# Fitting a nanobody to a bacterial copper-binding protein

How can a binder match a surface where oily side chains, charged arginines and polar backbone lie close together? Burying nonpolar groups is generally favorable, but polar groups taken out of water need new partners. This site on a copper-binding protein from Pseudomonas aeruginosa poses that problem to a nanobody (VHH).

Target sequence: MKTRYLYATLLLALTFGAQAETMPGMAMEDMQTQQAAATATAEGTVKAIAPDRASITVAHGAVPTLRWPPMTMRFKITPEQSHGLTVGDRVTFDFRVDAGAASIVAIRRQ

Starting nanobody: EVQLVESGGGLVQAGGSLRLSCVASGIIVGHDMYAWYRQPPGNERDWVATIVVMVIKKADSVKGRFTVSRDNAKNTLYLQMNSLEPEDTATYYCWDNSRAIWGQGTLVTVSS

The two are predicted to dock like this:
């Protein structure tokens, strides 16, 4: 139950700190131009996992919603999300781009 | 070894312009995610703008005034800053997401 409330806020991840659901009245440009709420989906192969398991490098296919070509990129991840992942795994994942970083929202092995 | 070196900072009057450069030594991949951040005196580092592939995103406080570009042949990112305000005073840093490295920073001081 409380997790679902956080999910609504978490799907707009930048909202859990500064915007504890206070943003419905903000200018739509601010909410949408944050792009932080925009989640994209990709598939790829795990090429590297940081020793602290706080980031992974994935060689992923195109991301049409972002007009990204296939490329290899570093994504922030939590140790919990990275649990069980190994280099070479094929994965499907959701991510968002916030400021100067890309972060895994959800990831699963194929 | 990859290193990022920012340059082009300095003292400028309000309303003026500056162009910052971030030159990367080593390998640059044109698809990598790069960003500009700034740290006002006594404050935390704030995001300014990001470029990935051809997509540019900017903080609201700099929209319409700052432009980011990339020259892959020179391994250089640029931040063009126009209509500068005293609140833009900060040390400006370049960030390479793929390698998780920062440049050393270049100071911009905007006098009123």
């Amino acid at each position: 139950m409380k997790t679902r409330y956080l999910y609504a806020t978490l799907l707009l991840a930048l909202t859990f700190g500064a915007q504890a659901e206070t943003m419905p009245g903000m200018a739509m440009e601010d909410m949408q131009t944050q792009q932080a709420a925009a989640t994209a989906t990709a598939e790829g192969t795990v090429k590297a996992i940081a020793p602290d398991r706080a980031s992974i490098t994935v060689a992923h296919g195109a991301v049409p919603t972002l007009r990204w070509p296939p490329m290899t990129m570093r994504f922030k991840i939590t140790p919990e999300q990275s649990h069980g992942l190994t280099v070479g795994d094929r994965v499907t994942f959701d991510f968002r781009v916030d400021a100067g970083a890309a972060s895994i929202v959800a990831i699963r092995r194929q | 070894e990859v290193q990022l070196v920012e340059s082009g900072g300095g003292l400028v009057q309000a309303g003026g312009s500056l162009r910052l450069s971030c030159v990367a030594s080593g390998i640059i991949v044109g698809h990598d995610m790069y960003a500009w951040y700034r740290q006002p005196p006594g404050n935390e580092r704030d995001w300014v703008a990001t470029i990935v592939v051809m997509v540019i995103k900017k903080a609201d406080s700099v929209k319409g005034r700052f432009t980011v570009s990339r020259d892959n042949a020179k391994n250089t990112l640029y931040l063009q800053m126009n209509s500068l305000e005293p609140e833009d005073t900060a040390t400006y840093y370049c960030w390479d997401n793929s390698r998780a490295i920062w440049g050393q920073g270049t100071l911009v001081t905007v006098s009123s």

All structures and binding outcomes here are computed predictions, not measurements. Numbering runs sequentially along each chain and follows no antibody scheme. Every swap is made in the binder, mostly in its recognition loops, CDR1 to CDR3. Each round is compared with the parent sequence, the best design so far.

## Round 1

What follows from swapping K to N at position 57, W to Y at position 95 and N to Q at position 97?

Prediction: Binding is expected to be greatly reduced. In the parent's CDR3, W95 lies against target G100 and hydrogen-bonds to its backbone, while binder N97 hydrogen-bonds to target R74. CDR2's K57 has no steady partner. The variant cannot be placed reliably, and this round alone cannot apportion the blame.

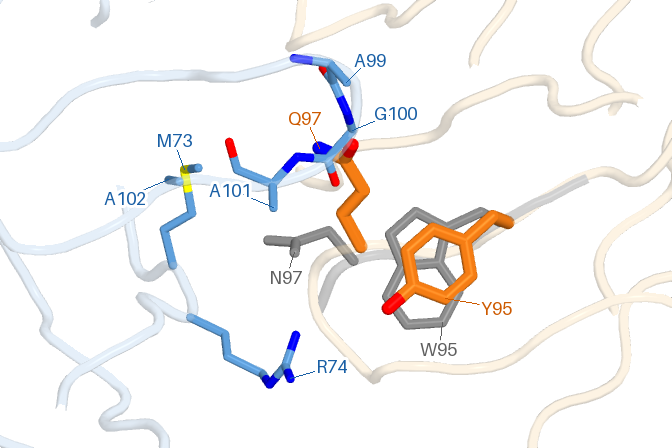
N to Q at position 97 and W to Y at position 95, overlaid on the parent's pose near target R74 and G100, with old side chains gray, new ones orange and target residues blue. Throughout, dashed lines are the polar contacts of just the one model drawn; a bond that most other predictions lack is treated as absent in the text.

## Round 2

How does V to D at position 52, in CDR2, fare?

Prediction: Modelled binding is sharply reduced. The valine nestles against target W68 and M71, whereas the aspartate variant finds no dependable arrangement. Placing a charge against these nonpolar side chains probably costs too much hydration.

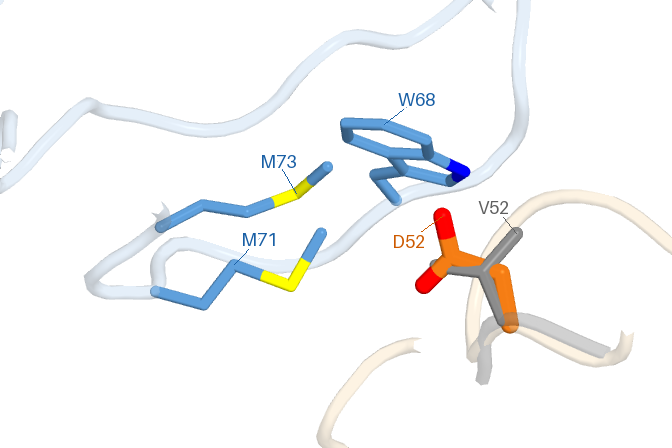
V to D at position 52, overlaid on the parent's pose beside target W68, M71 and M73.

## Round 3

What does N to M at position 97, in CDR3, do?

Prediction: The swap greatly reduces predicted binding. Binder N97 hydrogen-bonds with both the backbone and the side chain of target R74. Methionine lacks asparagine's side-chain amide, which may be why no convincing complex emerges.

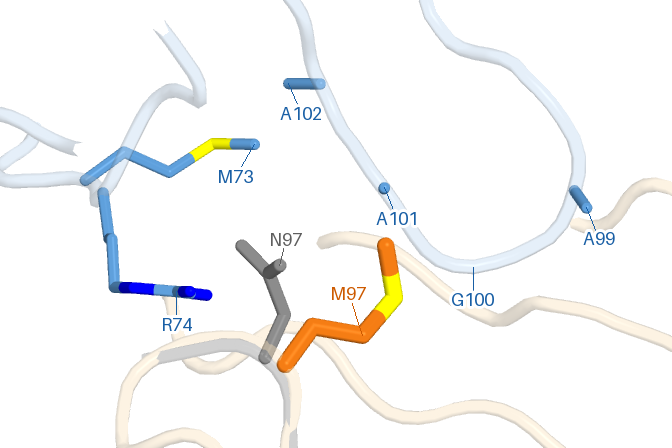
N to M at position 97, overlaid on the parent's pose near target M73 and R74.

## Round 4

What about N to Q at position 97 on its own?

Prediction: Again, computed binding is greatly reduced, and the binder's placement is uncertain. Glutamine keeps the amide but holds it one carbon farther out, so the bonds to target R74 probably depend on exact reach. This swap alone could account for round 1.

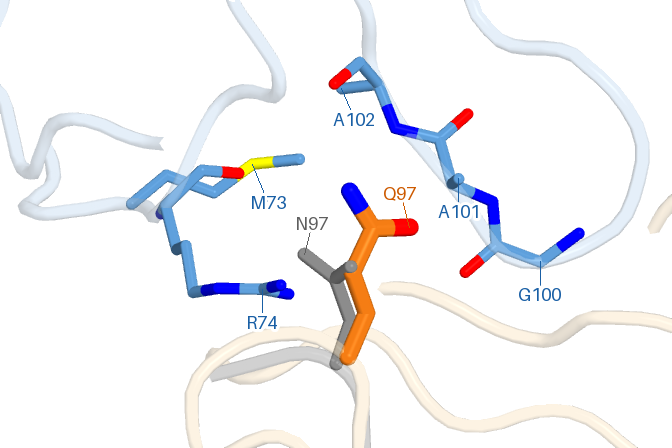
N to Q at position 97, overlaid on the parent's pose near target R74 and G100.

## Round 5

What happens with V to T at position 52?

Prediction: Predicted binding is reduced by a wide margin, with no trustworthy pose. Threonine is shaped much like valine but trades a methyl for a hydroxyl. Target W68 and M71 apparently favor a fully nonpolar neighbor here.

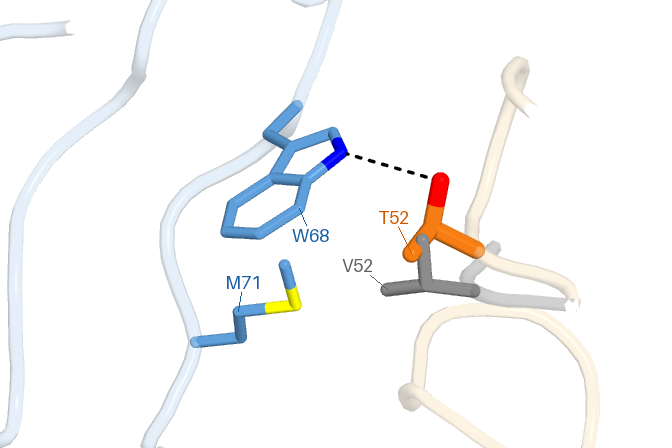
V to T at position 52, with target W68 and M71.

## Round 6

How does D to E at position 32, in CDR1, compare with the parent?

Prediction: Modelled binding is essentially unchanged. Aspartate grazes target T72, and glutamate only brushes that residue and M71. Binder K57 gains a hydrogen bond to target V97's backbone, while binder M33, Y37 and W95 each lose a contact with target G100. These changes may offset one another. The starting design remains the parent sequence.

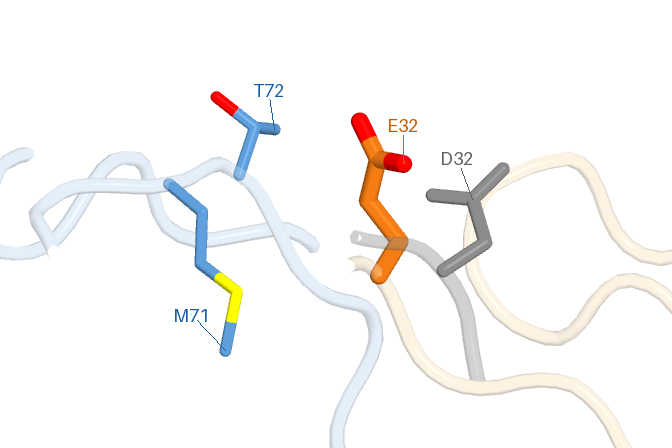
D to E at position 32, with target M71 and T72.

## Round 7

What is the effect of M to L at position 33, in CDR1?

Prediction: Computed binding is greatly improved. Leucine keeps methionine's contacts with target M73, G100 and A101 but gives up V97. The binder shifts, and its K57 hydrogen-bonds to the backbone of target V97. The shorter, branched side chain may allow better seating, since that same bond brought no net gain in round 6. This variant becomes the parent sequence.

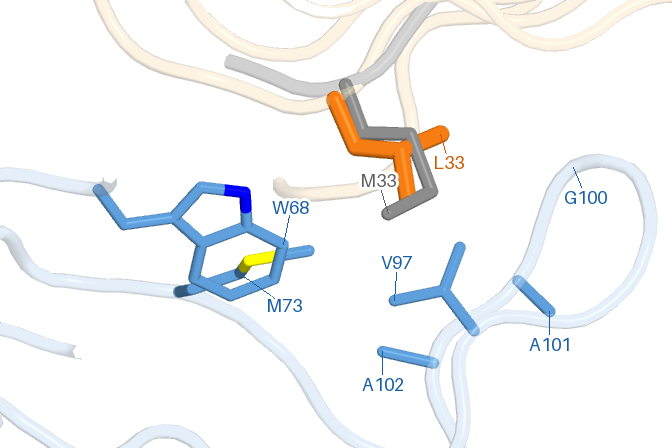
M to L at position 33, among target M73, V97, G100 and A101.

## Round 8

What comes of combining H to R at position 31, L to D at position 33 and V to I at position 52?

Prediction: Together they greatly reduce predicted binding, leaving no reliable pose. In the parent, binder H31 rests on target P69 and M71, while binder L33 and V52 cover neighboring nonpolar surface. Aspartate's charge beside target M73 and A101 is a plausible cause, but no swap is tested alone.

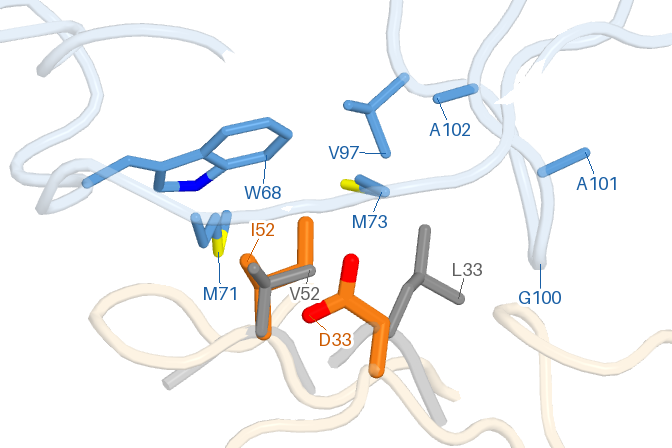
L to D at position 33 and V to I at position 52, overlaid on the parent's pose near target W68, M71 and M73.

## Round 9

How do L to M at position 33, M to N at position 54 and V to L at position 55 fare together?

Prediction: Binding is predicted to improve. In CDR2, M54 has no steady partner, but N54 hydrogen-bonds to target W68 and the backbone of L66. Where binder V55 skims target L66 and R67, L55 settles against target A36, W68 and V97. The restored M33 touches the same residues as the leucine it replaces.

Elsewhere, binder W47 and V53 gain contacts while H31 and Y37 lose some. The added polar and nonpolar fit of CDR2 probably explains the gain, although no single swap can be credited. All three enter the parent sequence.

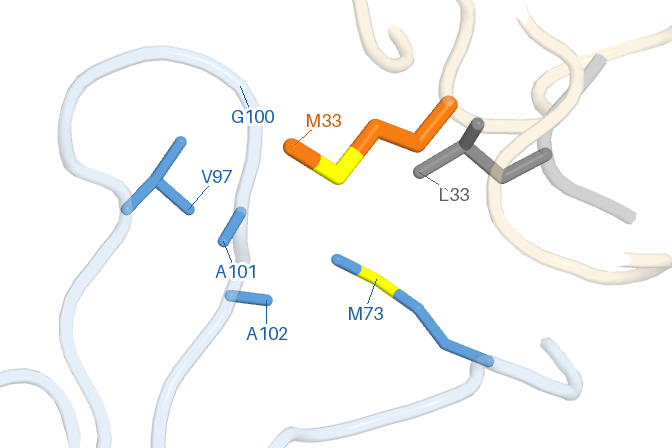
L to M at position 33, with target M73, G100 and A101.

## Round 10

What does V to F at position 53, in CDR2, bring?

Prediction: Modelled binding is reduced. Valine touches target W68, P69 and M71, while phenylalanine misses M71, which binder H31 now contacts. The large ring seems to fit this spot less well.

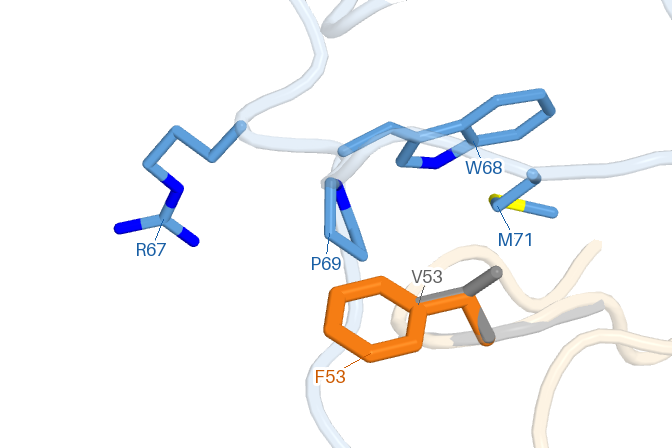
V to F at position 53 near target W68, P69 and M71, with the parent overlaid on the new pose.

## Round 11

How does the design respond to D to P at position 32?

Prediction: Proline reduces computed binding. The faint contact with target T72 disappears, as does one between binder K63 and target D30. Proline may constrain CDR1 awkwardly, but the contacts explain little.

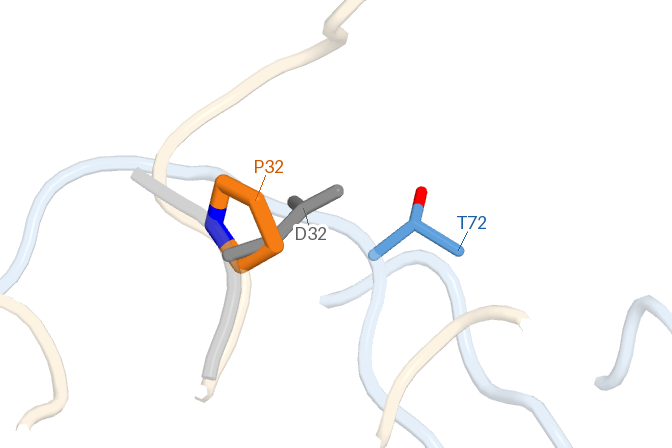
D to P at position 32, beside target T72.

## Round 12

What results from L to R at position 55?

Prediction: Expected binding is strongly reduced. Leucine's packing against target A36, W68 and V97 gives way to a glancing contact with L66. The binder shifts, its N54 loses the bonds to target L66 and W68, and its K57 leaves target T33. A long, charged side chain probably cannot settle into this nonpolar patch.

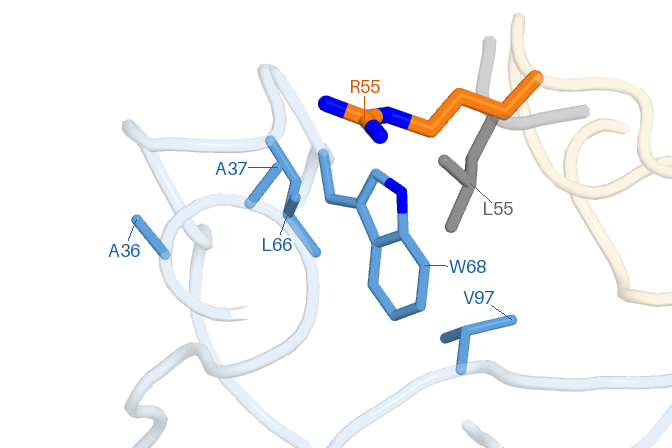
L to R at position 55, with target A36, L66, W68 and V97.

## Round 13

Where does V to F at position 52 lead?

Prediction: Predicted binding is greatly reduced. The parent's valine now sits against target W68 and M73, and the variant has no credible placement. Phenylalanine is also nonpolar, so bulk is the likely problem.

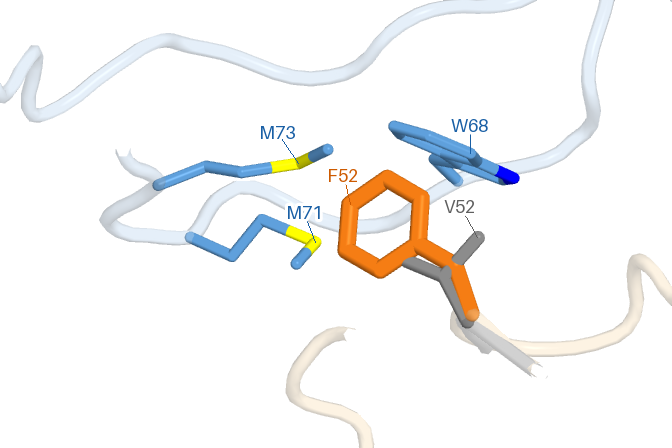
V to F at position 52, overlaid on the parent's pose beside target W68, M71 and M73.

## Round 14

What about D to Y at position 32?

Prediction: With tyrosine, modelled binding is reduced. The ring leans on target M71, replacing a light touch on T72. However, binder W47 loses its hydrogen bond to target A99's backbone, and binder K57 and K63 part from target T33 and D30. Those losses may outweigh the local gain.

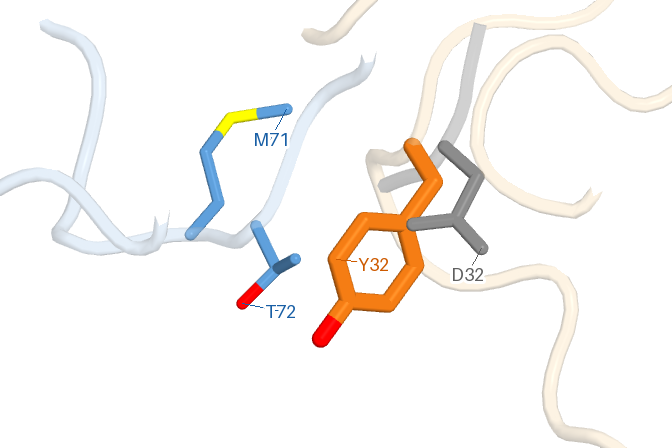
D to Y at position 32, with target M71 and T72.

## Round 15

What is the joint effect of L to Y at position 55, K to W at position 57 and N to E at position 97?

Prediction: Computed binding is severely reduced, and no dependable complex forms. The parent's K57 touches target T33, A36 and V97, hydrogen-bonds to V97's backbone and forms a salt bridge with target D98. Tryptophan cannot supply that charge. The other swaps put binder L55's packing and N97's hydrogen bonds at risk, so any of the three could contribute.

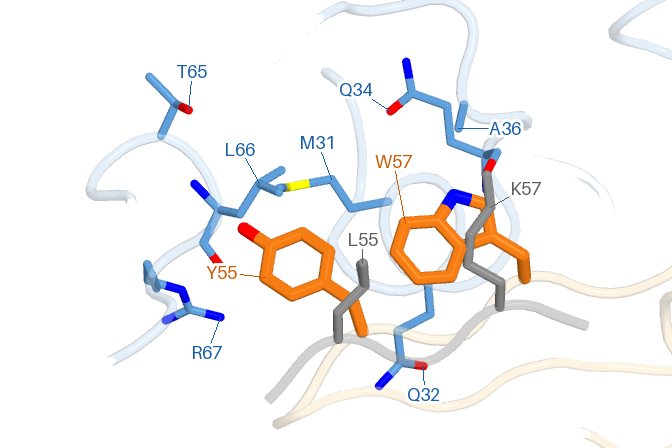
K to W at position 57 and L to Y at position 55, with target Q34, A36, L66 and R67.

## Round 16

How does N to F at position 97 turn out?

Prediction: A large reduction in binding is predicted, and the pose is unresolved. An aromatic ring cannot reproduce asparagine's side-chain hydrogen bonding with target R74, and it may also crowd the site.

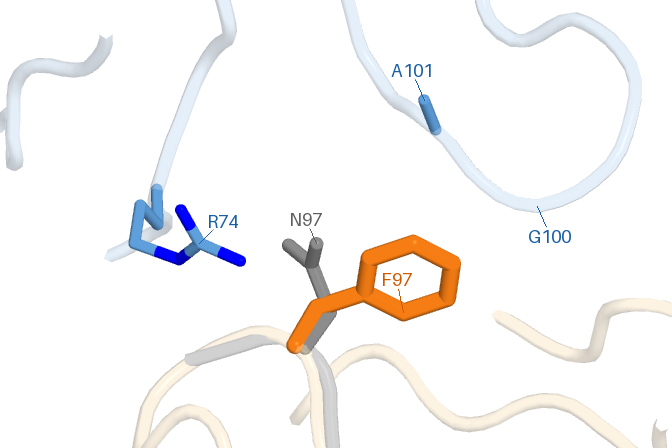
N to F at position 97, overlaid on the parent's pose near target R74, G100 and A101.

## Round 17

And N to I at position 97?

Prediction: Modelled binding is greatly reduced here too, without a reliable placement. Isoleucine is nearer asparagine's size, which suggests that the missing polar partner for target R74 matters apart from bulk.

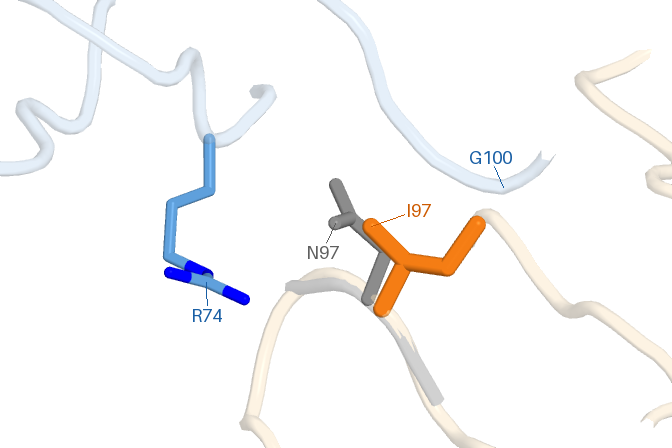
N to I at position 97, overlaid on the parent's pose near target R74 and G100.

## Round 18

What happens with S to L at position 98, in CDR3?

Prediction: The swap improves predicted binding. Serine only skims target T72, M73 and R74, whereas leucine packs against T72 and M73. Burying more nonpolar surface on this strand probably outweighs the packing lost between binder K57 and target V97, and between binder K63 and target D30. L98 joins the parent sequence.

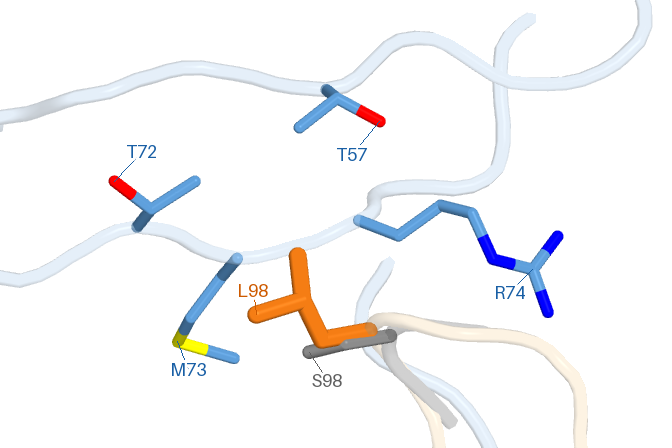
S to L at position 98, with target T72, M73 and R74.

## Round 19

What does V to M at position 53 do?

Prediction: Computed binding is reduced. Like phenylalanine, methionine keeps target W68 and P69 but loses M71. Binder H31 also leaves target P69, although binder M33 gains target V97 and A102. Compact valine appears to fit better than either larger residue, and it stays.

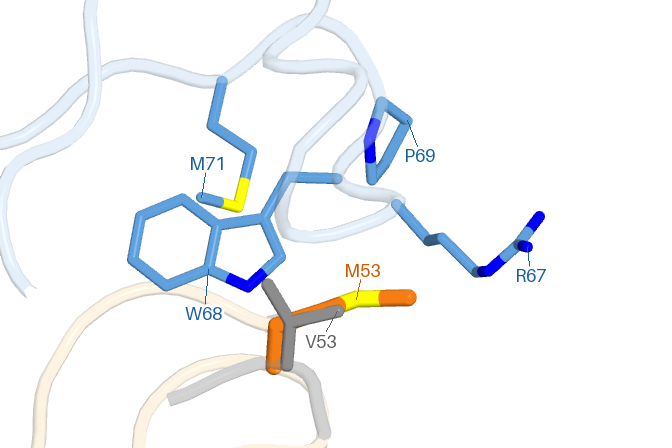
V to M at position 53, with target W68, P69 and M71.

## What this target wants from a binder

The best design comes from round 18, with predicted binding greatly improved over the start. It carries M to N at position 54, V to L at position 55 and S to L at position 98, while position 33 is back to methionine.

Final nanobody: EVQLVESGGGLVQAGGSLRLSCVASGIIVGHDMYAWYRQPPGNERDWVATIVVNLIKKADSVKGRFTVSRDNAKNTLYLQMNSLEPEDTATYYCWDNLRAIWGQGTLVTVSS

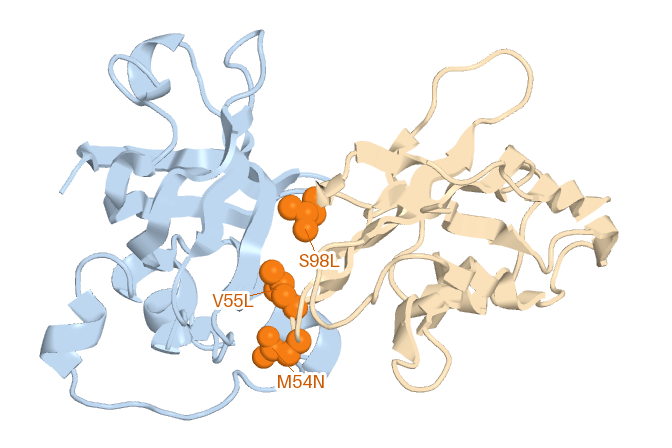
The whole final complex, with the target pale blue, the binder pale orange and side chains that differ from the start as orange spheres.

The predictions favor closely sized nonpolar side chains over target W68, M71, M73 and V97. In the binder, that means valine at positions 52 and 53, methionine or leucine at 33, and leucine at 55 and 98.

They also favor well-placed hydrogen bonds. Binder N97 pairs with target R74 and outperforms every replacement tried, although the final model shows only its backbone bond, leaving the side chain's role uncertain. Binder N54, introduced together with L55, bonds to target L66 and W68. Framework W47 and CDR2's T50 hold the backbone of target A99.

The predictions disfavor replacing binder N97, polarity or an aromatic ring at 52, larger residues at 53, arginine at 55, and proline or tyrosine at 32. They lean toward preserving the snug contacts and building new ones where the binder only grazes the target, provided the rest of the interface stays largely in place.